Mutating a nanobody against ribosomal protein eL30

The target is the large ribosomal subunit protein eL30 from Nitrososphaerota: MNIRKELEVISRTGKVTLGFRQSYLSLLNGKSKLVLLAKNCPSNIEKRIYMASKMVGVPIIKTELSSNEIGYILGKPFRVSTLTVLDPGSSNILEEVAPEVE

The starting nanobody, numbered sequentially along its chain, is: DVQLVESGGGSVQAGGSLRLSCAASGKDADFQVMGWFRQAPGKEREGVAAGFLFGTRKYYADSVKGRFTVSLDNAENTVYLQMNSLKPEDTALYYCAAIRFPSGSLGEAKYYDYWGQGTQVTVSS

This is the structural model for those sequences.
Amino acid sequence: MNIRKELEVISRTGKVTLGFRQSYLSLLNGKSKLVLLAKNCPSNIEKRIYMASKMVGVPIIKTELSSNEIGYILGKPFRVSTLTVLDPGSSNILEEVAPEVE
Amino acid sequence: DVQLVESGGGSVQAGGSLRLSCAASGKDADFQVMGWFRQAPGKEREGVAAGFLFGTRKYYADSVKGRFTVSLDNAENTVYLQMNSLKPEDTALYYCAAIRFPSGSLGEAKYYDYWGQGTQVTVSS
Repeated sequence: MNIRKELEVISRTGKVTLGFRQSYLSLLNGKSKLVLLAKNCPSNIEKRIYMASKMVGVPIIKTELSSNEIGYILGKPFRVSTLTVLDPGSSNILEEVAPEVE
Repeated sequence: DVQLVESGGGSVQAGGSLRLSCAASGKDADFQVMGWFRQAPGKEREGVAAGFLFGTRKYYADSVKGRFTVSLDNAENTVYLQMNSLKPEDTALYYCAAIRFPSGSLGEAKYYDYWGQGTQVTVSS
């Protein structure tokens, strides 16, 4: 799986929330299909995201990308440690994690 | 301080069935994914089946599709493997494995952080 390439596709063709606050609210509102975490995401944020995602049944992928790299890929001047995917667009990221999705 | 305990292994004739179970216990046993791997003598460990504890996404190896069913109990942090139509080539040591945060395919052993001791499944012809 090439998370960098899939994230680029999502940024062009899909919809995402950026940062903990928007991602957490999107999860609780039932809008998110997937959470992506930077490899250097703080542990307290990971724990809170895990609890929200467990509650609503949304998977979490912890990437090998730093928060700086994610920001760069998304064309943002800031670090992104947490994001959610609202619409994967043309990305196959959901299928690549677990191709036997029901 | 996290333990994965497999049970349900044993010997069965070809065509038979077995059901494996694995419970996760211990401090911080808040896994997102649990699954099953197997290793036959002289072969590499391979993914069999896995799934998310709080979702519907599942992985199955091509060699077991239609014969094996993985199921998960989120409340008990437990994964099961129902193995039907067993064949001699299914003979292996079966391992329970878990990840808190997957970073790739659920079928690849390198992404799993926690492992059980394994339970032997032997299928005779």

All structures, and all gains or losses in binding, are computed rather than measured.

The first design carries F101G in CDR3 and is predicted to bind far more weakly than the starting nanobody, which remains the working design. Phe101 rests against the target's Leu37, Glu46, Tyr50, Ile60 and Lys62, whereas the glycine variant cannot be placed reliably. The ring probably anchors the loop, and glycine leaves nothing to fill its space.

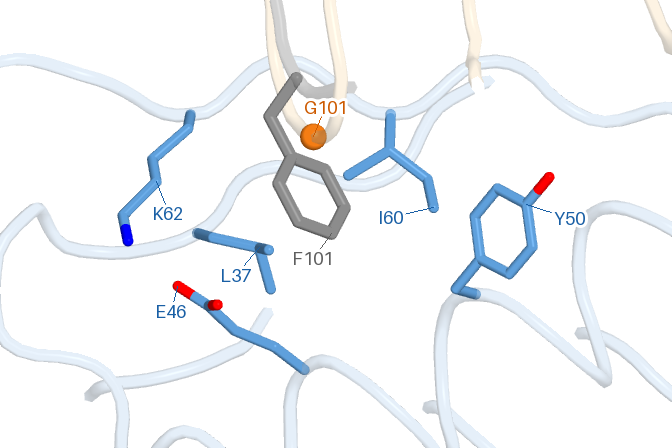
F101G, overlaid on the earlier pose near target Leu37, Glu46, Tyr50, Ile60 and Lys62, with the old side chain gray, the new orange and the target blue. Throughout, dashed lines are the polar contacts of just the one model drawn; the description keeps to bonds found in a majority of the models.

With T56P in CDR2, the nanobody is predicted to bind more tightly. Thr56 only grazes the target's Glu102, but Pro56 lies against Glu100 and forms a backbone hydrogen bond with Val101. Proline restricts the backbone and may hold the loop in a shape that suits the target's C-terminal tail. This becomes the working design.

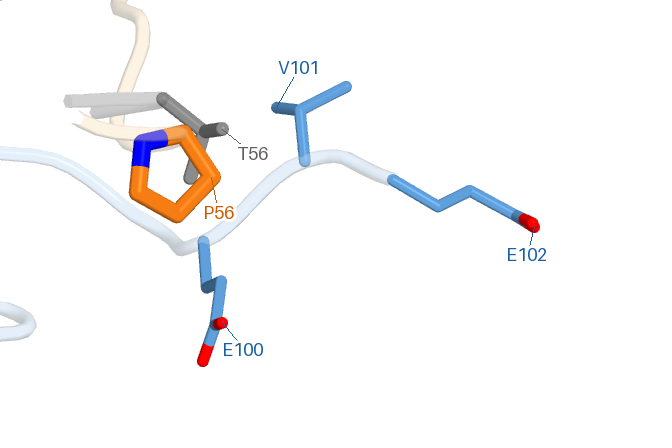
T56P beside target Glu100, Val101 and Glu102.

The neighboring CDR2 mutation G55I gives a design predicted to bind far more tightly, and it is carried forward. Gly55 scarcely reaches the target's Gly57, while Ile55 supplies a nonpolar surface for target Pro59. In CDR3, Pro102 gains contact with target Ile61, and Ser103 donates a hydrogen bond to the backbone of target Lys62. The benefit may therefore combine local packing with better seating overall.

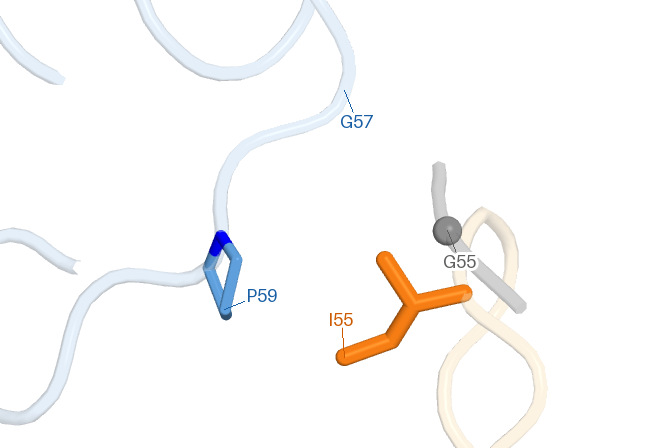
G55I with target Gly57 and Pro59.

G104W, in CDR3, is predicted to bind far more weakly and is discarded. Gly104 lightly brushes the target's Met1 and Val97; tryptophan reaches a broad, mostly hydrophobic patch that includes Ile3, Leu34, Leu36, Ile61 and Ile93. Meanwhile the nanobody loses Pro56's backbone hydrogen bond and Arg57's salt bridge to target Glu95. Accommodating the large ring may cost more than its new contacts return.

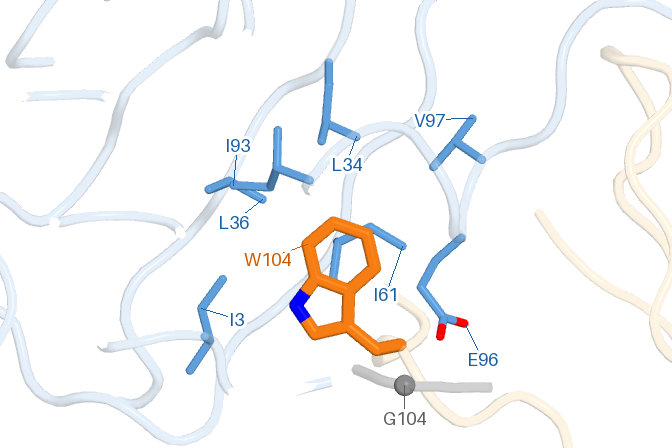
G104W among target Ile3, Leu34, Leu36, Ile61, Ile93, Glu96 and Val97.

A design with Q32D in CDR1 is predicted to bind much more weakly, so glutamine stays. Gln32 lies against the target's Ile60 and hydrogen bonds to its backbone; with aspartate, no dependable complex emerges. The shorter, charged side chain cannot donate a hydrogen bond, which probably makes it a poor partner for this exposed strand.

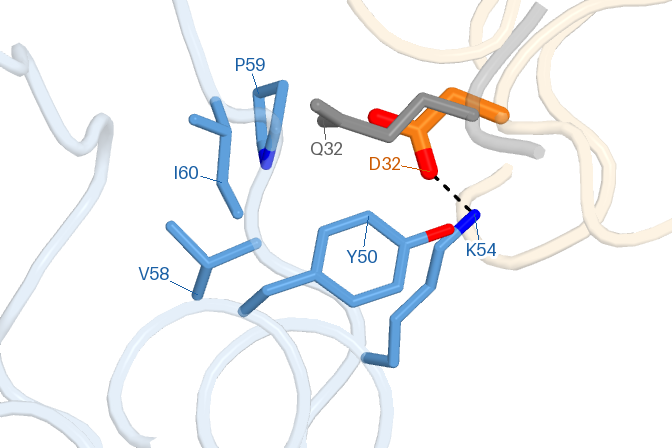
Q32D with target Tyr50, Lys54, Val58, Pro59 and Ile60.

F52G, in CDR2, leaves predicted binding about the same and is not adopted. Phe52 covers the target's Pro59 and Val97, while glycine makes no lasting contact. The nanobody shifts, and its Asp30 trades a backbone hydrogen bond to target Tyr50 for a salt bridge to Lys47. The ring appears dispensable, perhaps because the new pose compensates.

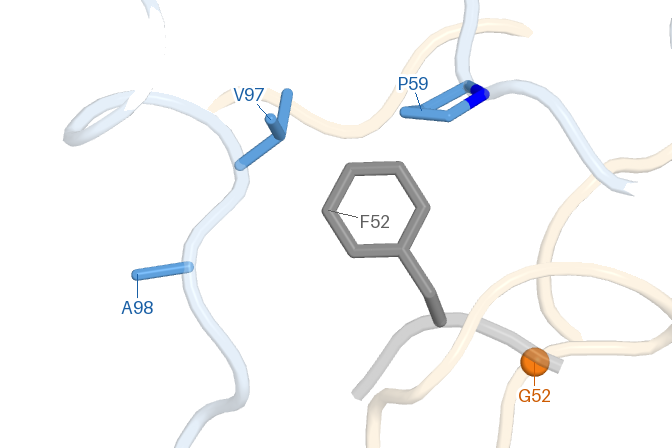
F52G near target Pro59, Val97 and Ala98.

F52P, at the same position, is predicted to bind far more weakly and is rejected. The model no longer settles on a credible pose. Since glycine is tolerated, losing the ring's contacts with target Pro59 and Val97 cannot be the whole explanation. More likely, proline distorts the backbone at the base of CDR2.

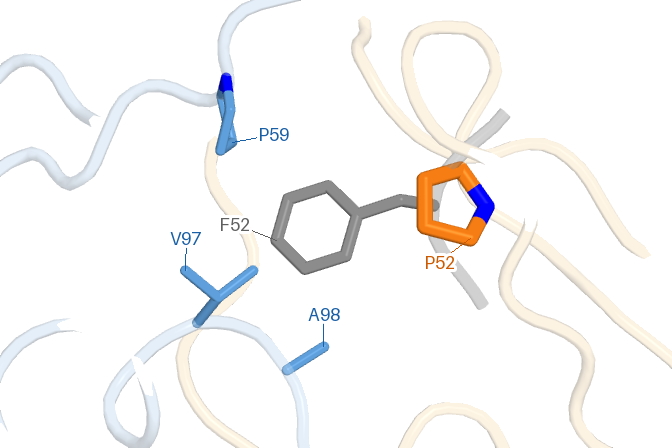
F52P near target Pro59, Val97 and Ala98.

The CDR1 mutation F31L is predicted to make little difference to binding. In the working design, Phe31 only skims the target's Tyr50 and Lys54. Leu31 gains a backbone hydrogen bond to Tyr50 as the nanobody's Asp30 loses one, which looks like an even exchange. Phe31 is retained.

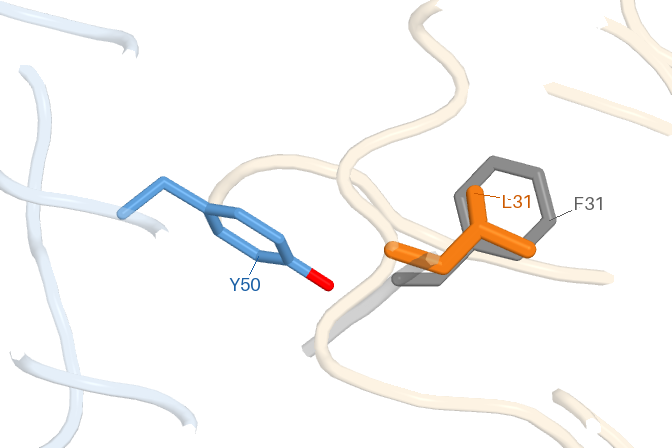
F31L beside target Tyr50.

With L106T in CDR3, the design is predicted to bind far more weakly, so leucine is kept. Leu106 nestles against the target's Val97 and Ala98 and shares a backbone hydrogen bond with Val97. Thr106 holds no consistent contact, and the pose moves, taking the nanobody's Phe52 off target Pro59 and Val97. Threonine is probably too short and polar for this hydrophobic spot.

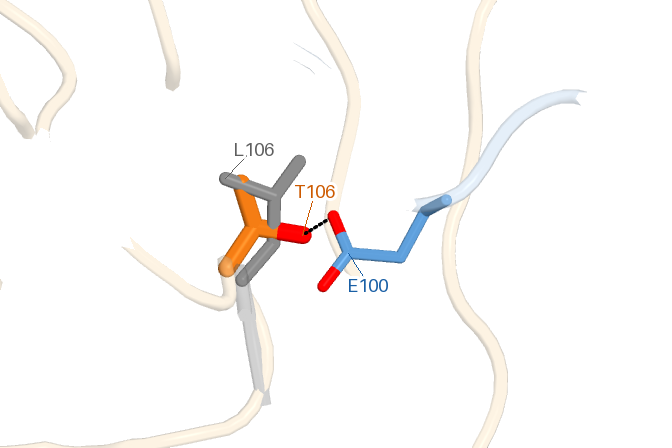
L106T near target Glu100, with the earlier nanobody overlaid on the new pose.

Predicted binding is essentially unchanged by S103N, also in CDR3. Asparagine gives up serine's hydrogen bond to the backbone of target Lys62 and finds no stable replacement. The nanobody repositions, and its Asp30 pairs with target Lys47. The serine's bond thus seems replaceable, but the working design stays as it is.

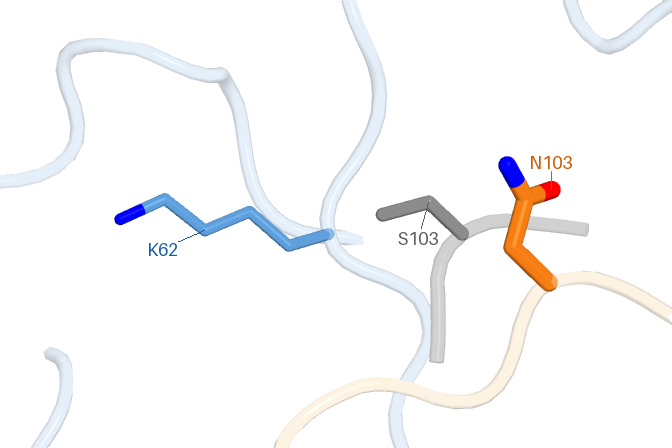
S103N beside target Lys62.

The CDR3 mutation R100L yields a design predicted to bind more tightly, which becomes the working design. Arg100 hardly meets the target's Tyr50, whereas Leu100 sits against it, plausibly because a compact nonpolar side chain suits the aromatic ring. CDR2 also adjusts: Pro56 switches its backbone hydrogen bond from target Val101 to Glu102, and Lys58 gains one with target Glu100. These changes may contribute too.

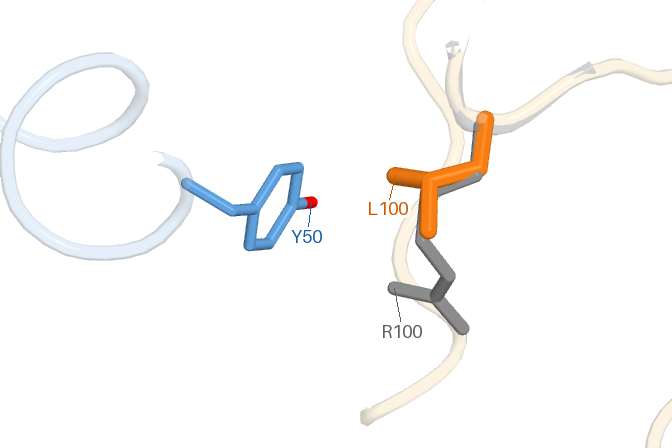
R100L beside target Tyr50.

I55A, in CDR2, is predicted to bind about as tightly as the working design and is not taken up. Alanine still touches the target's Pro59, as isoleucine does. The earlier gain over glycine therefore probably owes little to bulk. A methyl group may suffice, or either residue may steady a loop that glycine leaves flexible.

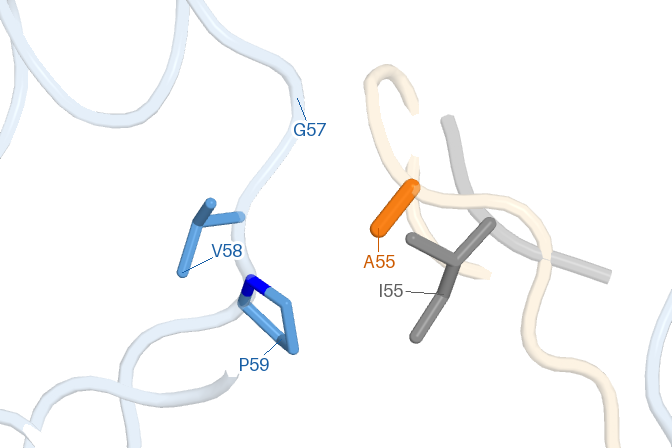
I55A with target Gly57, Val58 and Pro59.

The design carrying F101Q in CDR3 is predicted to bind much more weakly and is set aside. As with glycine, no trustworthy pose replaces the one in which Phe101 meets target Leu37, Tyr50, Ile60 and their neighbors. Glutamine has length but is polar and flexible, so the two results together suggest a need for a broad hydrophobic surface.

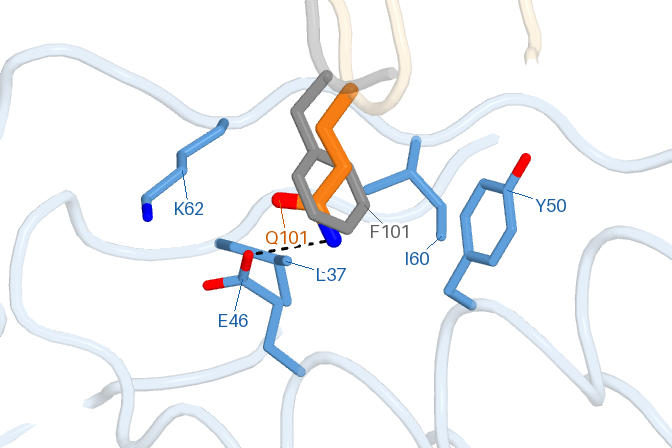
F101Q with target Leu37, Glu46, Tyr50, Ile60 and Lys62.

F52D in CDR2 is predicted to bind far more weakly, and phenylalanine remains. Phe52 now spans the target's Pro59, Val97 and Ala98, but the aspartate variant has no convincing placement. Burying a negative charge against these nonpolar residues is probably costly. That would explain why aspartate fares badly where glycine, which merely removes the ring, is tolerated.

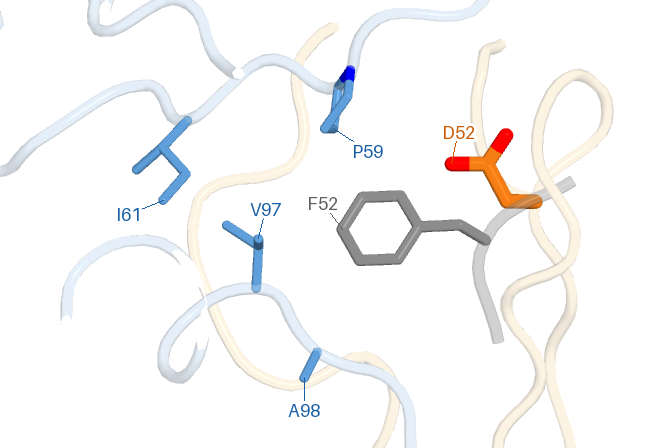
F52D with target Pro59, Ile61, Val97 and Ala98.

Y59H, further along CDR2, has little effect on predicted binding and is not kept. Tyr59 leans on the target's Pro99, while the smaller histidine just brushes Ala98. The nanobody's Arg57 picks up the Pro99 contact, and the backbone hydrogen bonds to the target's tail rearrange. This edge of the interface seems adaptable.

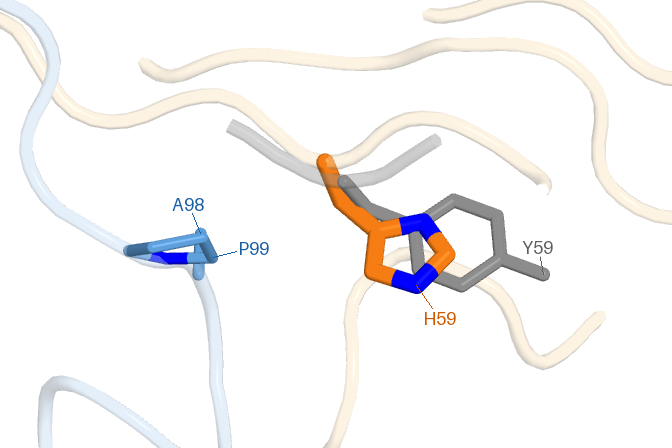
Y59H near target Ala98 and Pro99.

With Q32Y in CDR1, the nanobody is predicted to bind far more weakly, and the mutation is dropped. Tyr32 touches the target's Tyr50, Pro59 and Ile60 but lacks glutamine's hydrogen bond to the Ile60 backbone. Together with the aspartate result, this suggests that a well-placed hydrogen bond matters more here than added contact area.

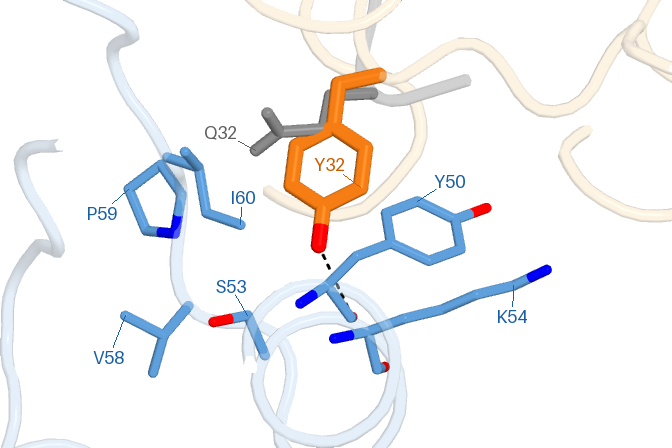
Q32Y with target Tyr50, Ser53, Lys54, Val58, Pro59 and Ile60.

The best design overall is G55I/T56P/R100L, which has a confidently modelled interface and is predicted to bind far more tightly than the starting nanobody. Its sequence is: DVQLVESGGGSVQAGGSLRLSCAASGKDADFQVMGWFRQAPGKEREGVAAGFLFIPRKYYADSVKGRFTVSLDNAENTVYLQMNSLKPEDTALYYCAAILFPSGSLGEAKYYDYWGQGTQVTVSS

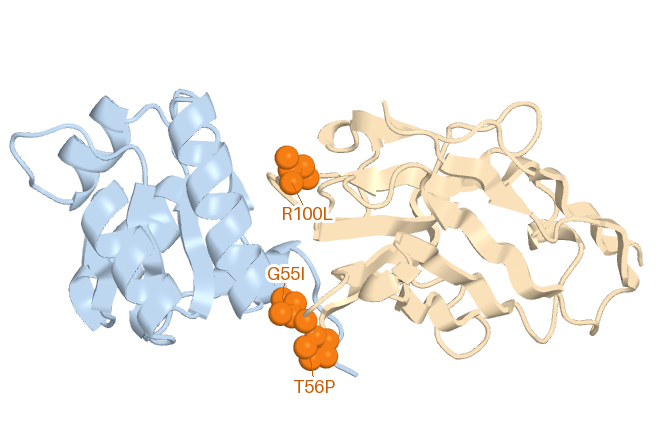
The final complex, with the target pale blue, the nanobody pale orange and the mutated side chains as orange spheres.

For this target, the predictions favor hydrophobic anchors combined with hydrogen bonds to exposed backbone. The nanobody's Phe101 supplies a large nonpolar ring beside target Leu37, Tyr50 and Ile60, Leu106 covers target Val97 and Ala98, and Gln32 bonds to the backbone of target Ile60. They also favor leucine at nanobody position 100 against target Tyr50, isoleucine or alanine at 55 against target Pro59, and proline at 56 beside the target's acidic tail. Nanobody positions 31, 59 and 103 tolerate the substitutions tried, and 52 accepts glycine.

The changes to avoid, on these predictions, are glycine or a polar side chain at 101, threonine at 106, aspartate or tyrosine at 32, proline or negative charge at 52, and a bulky ring at 104. As the large rings at 32 and 104 show, touching more of the target need not improve predicted binding.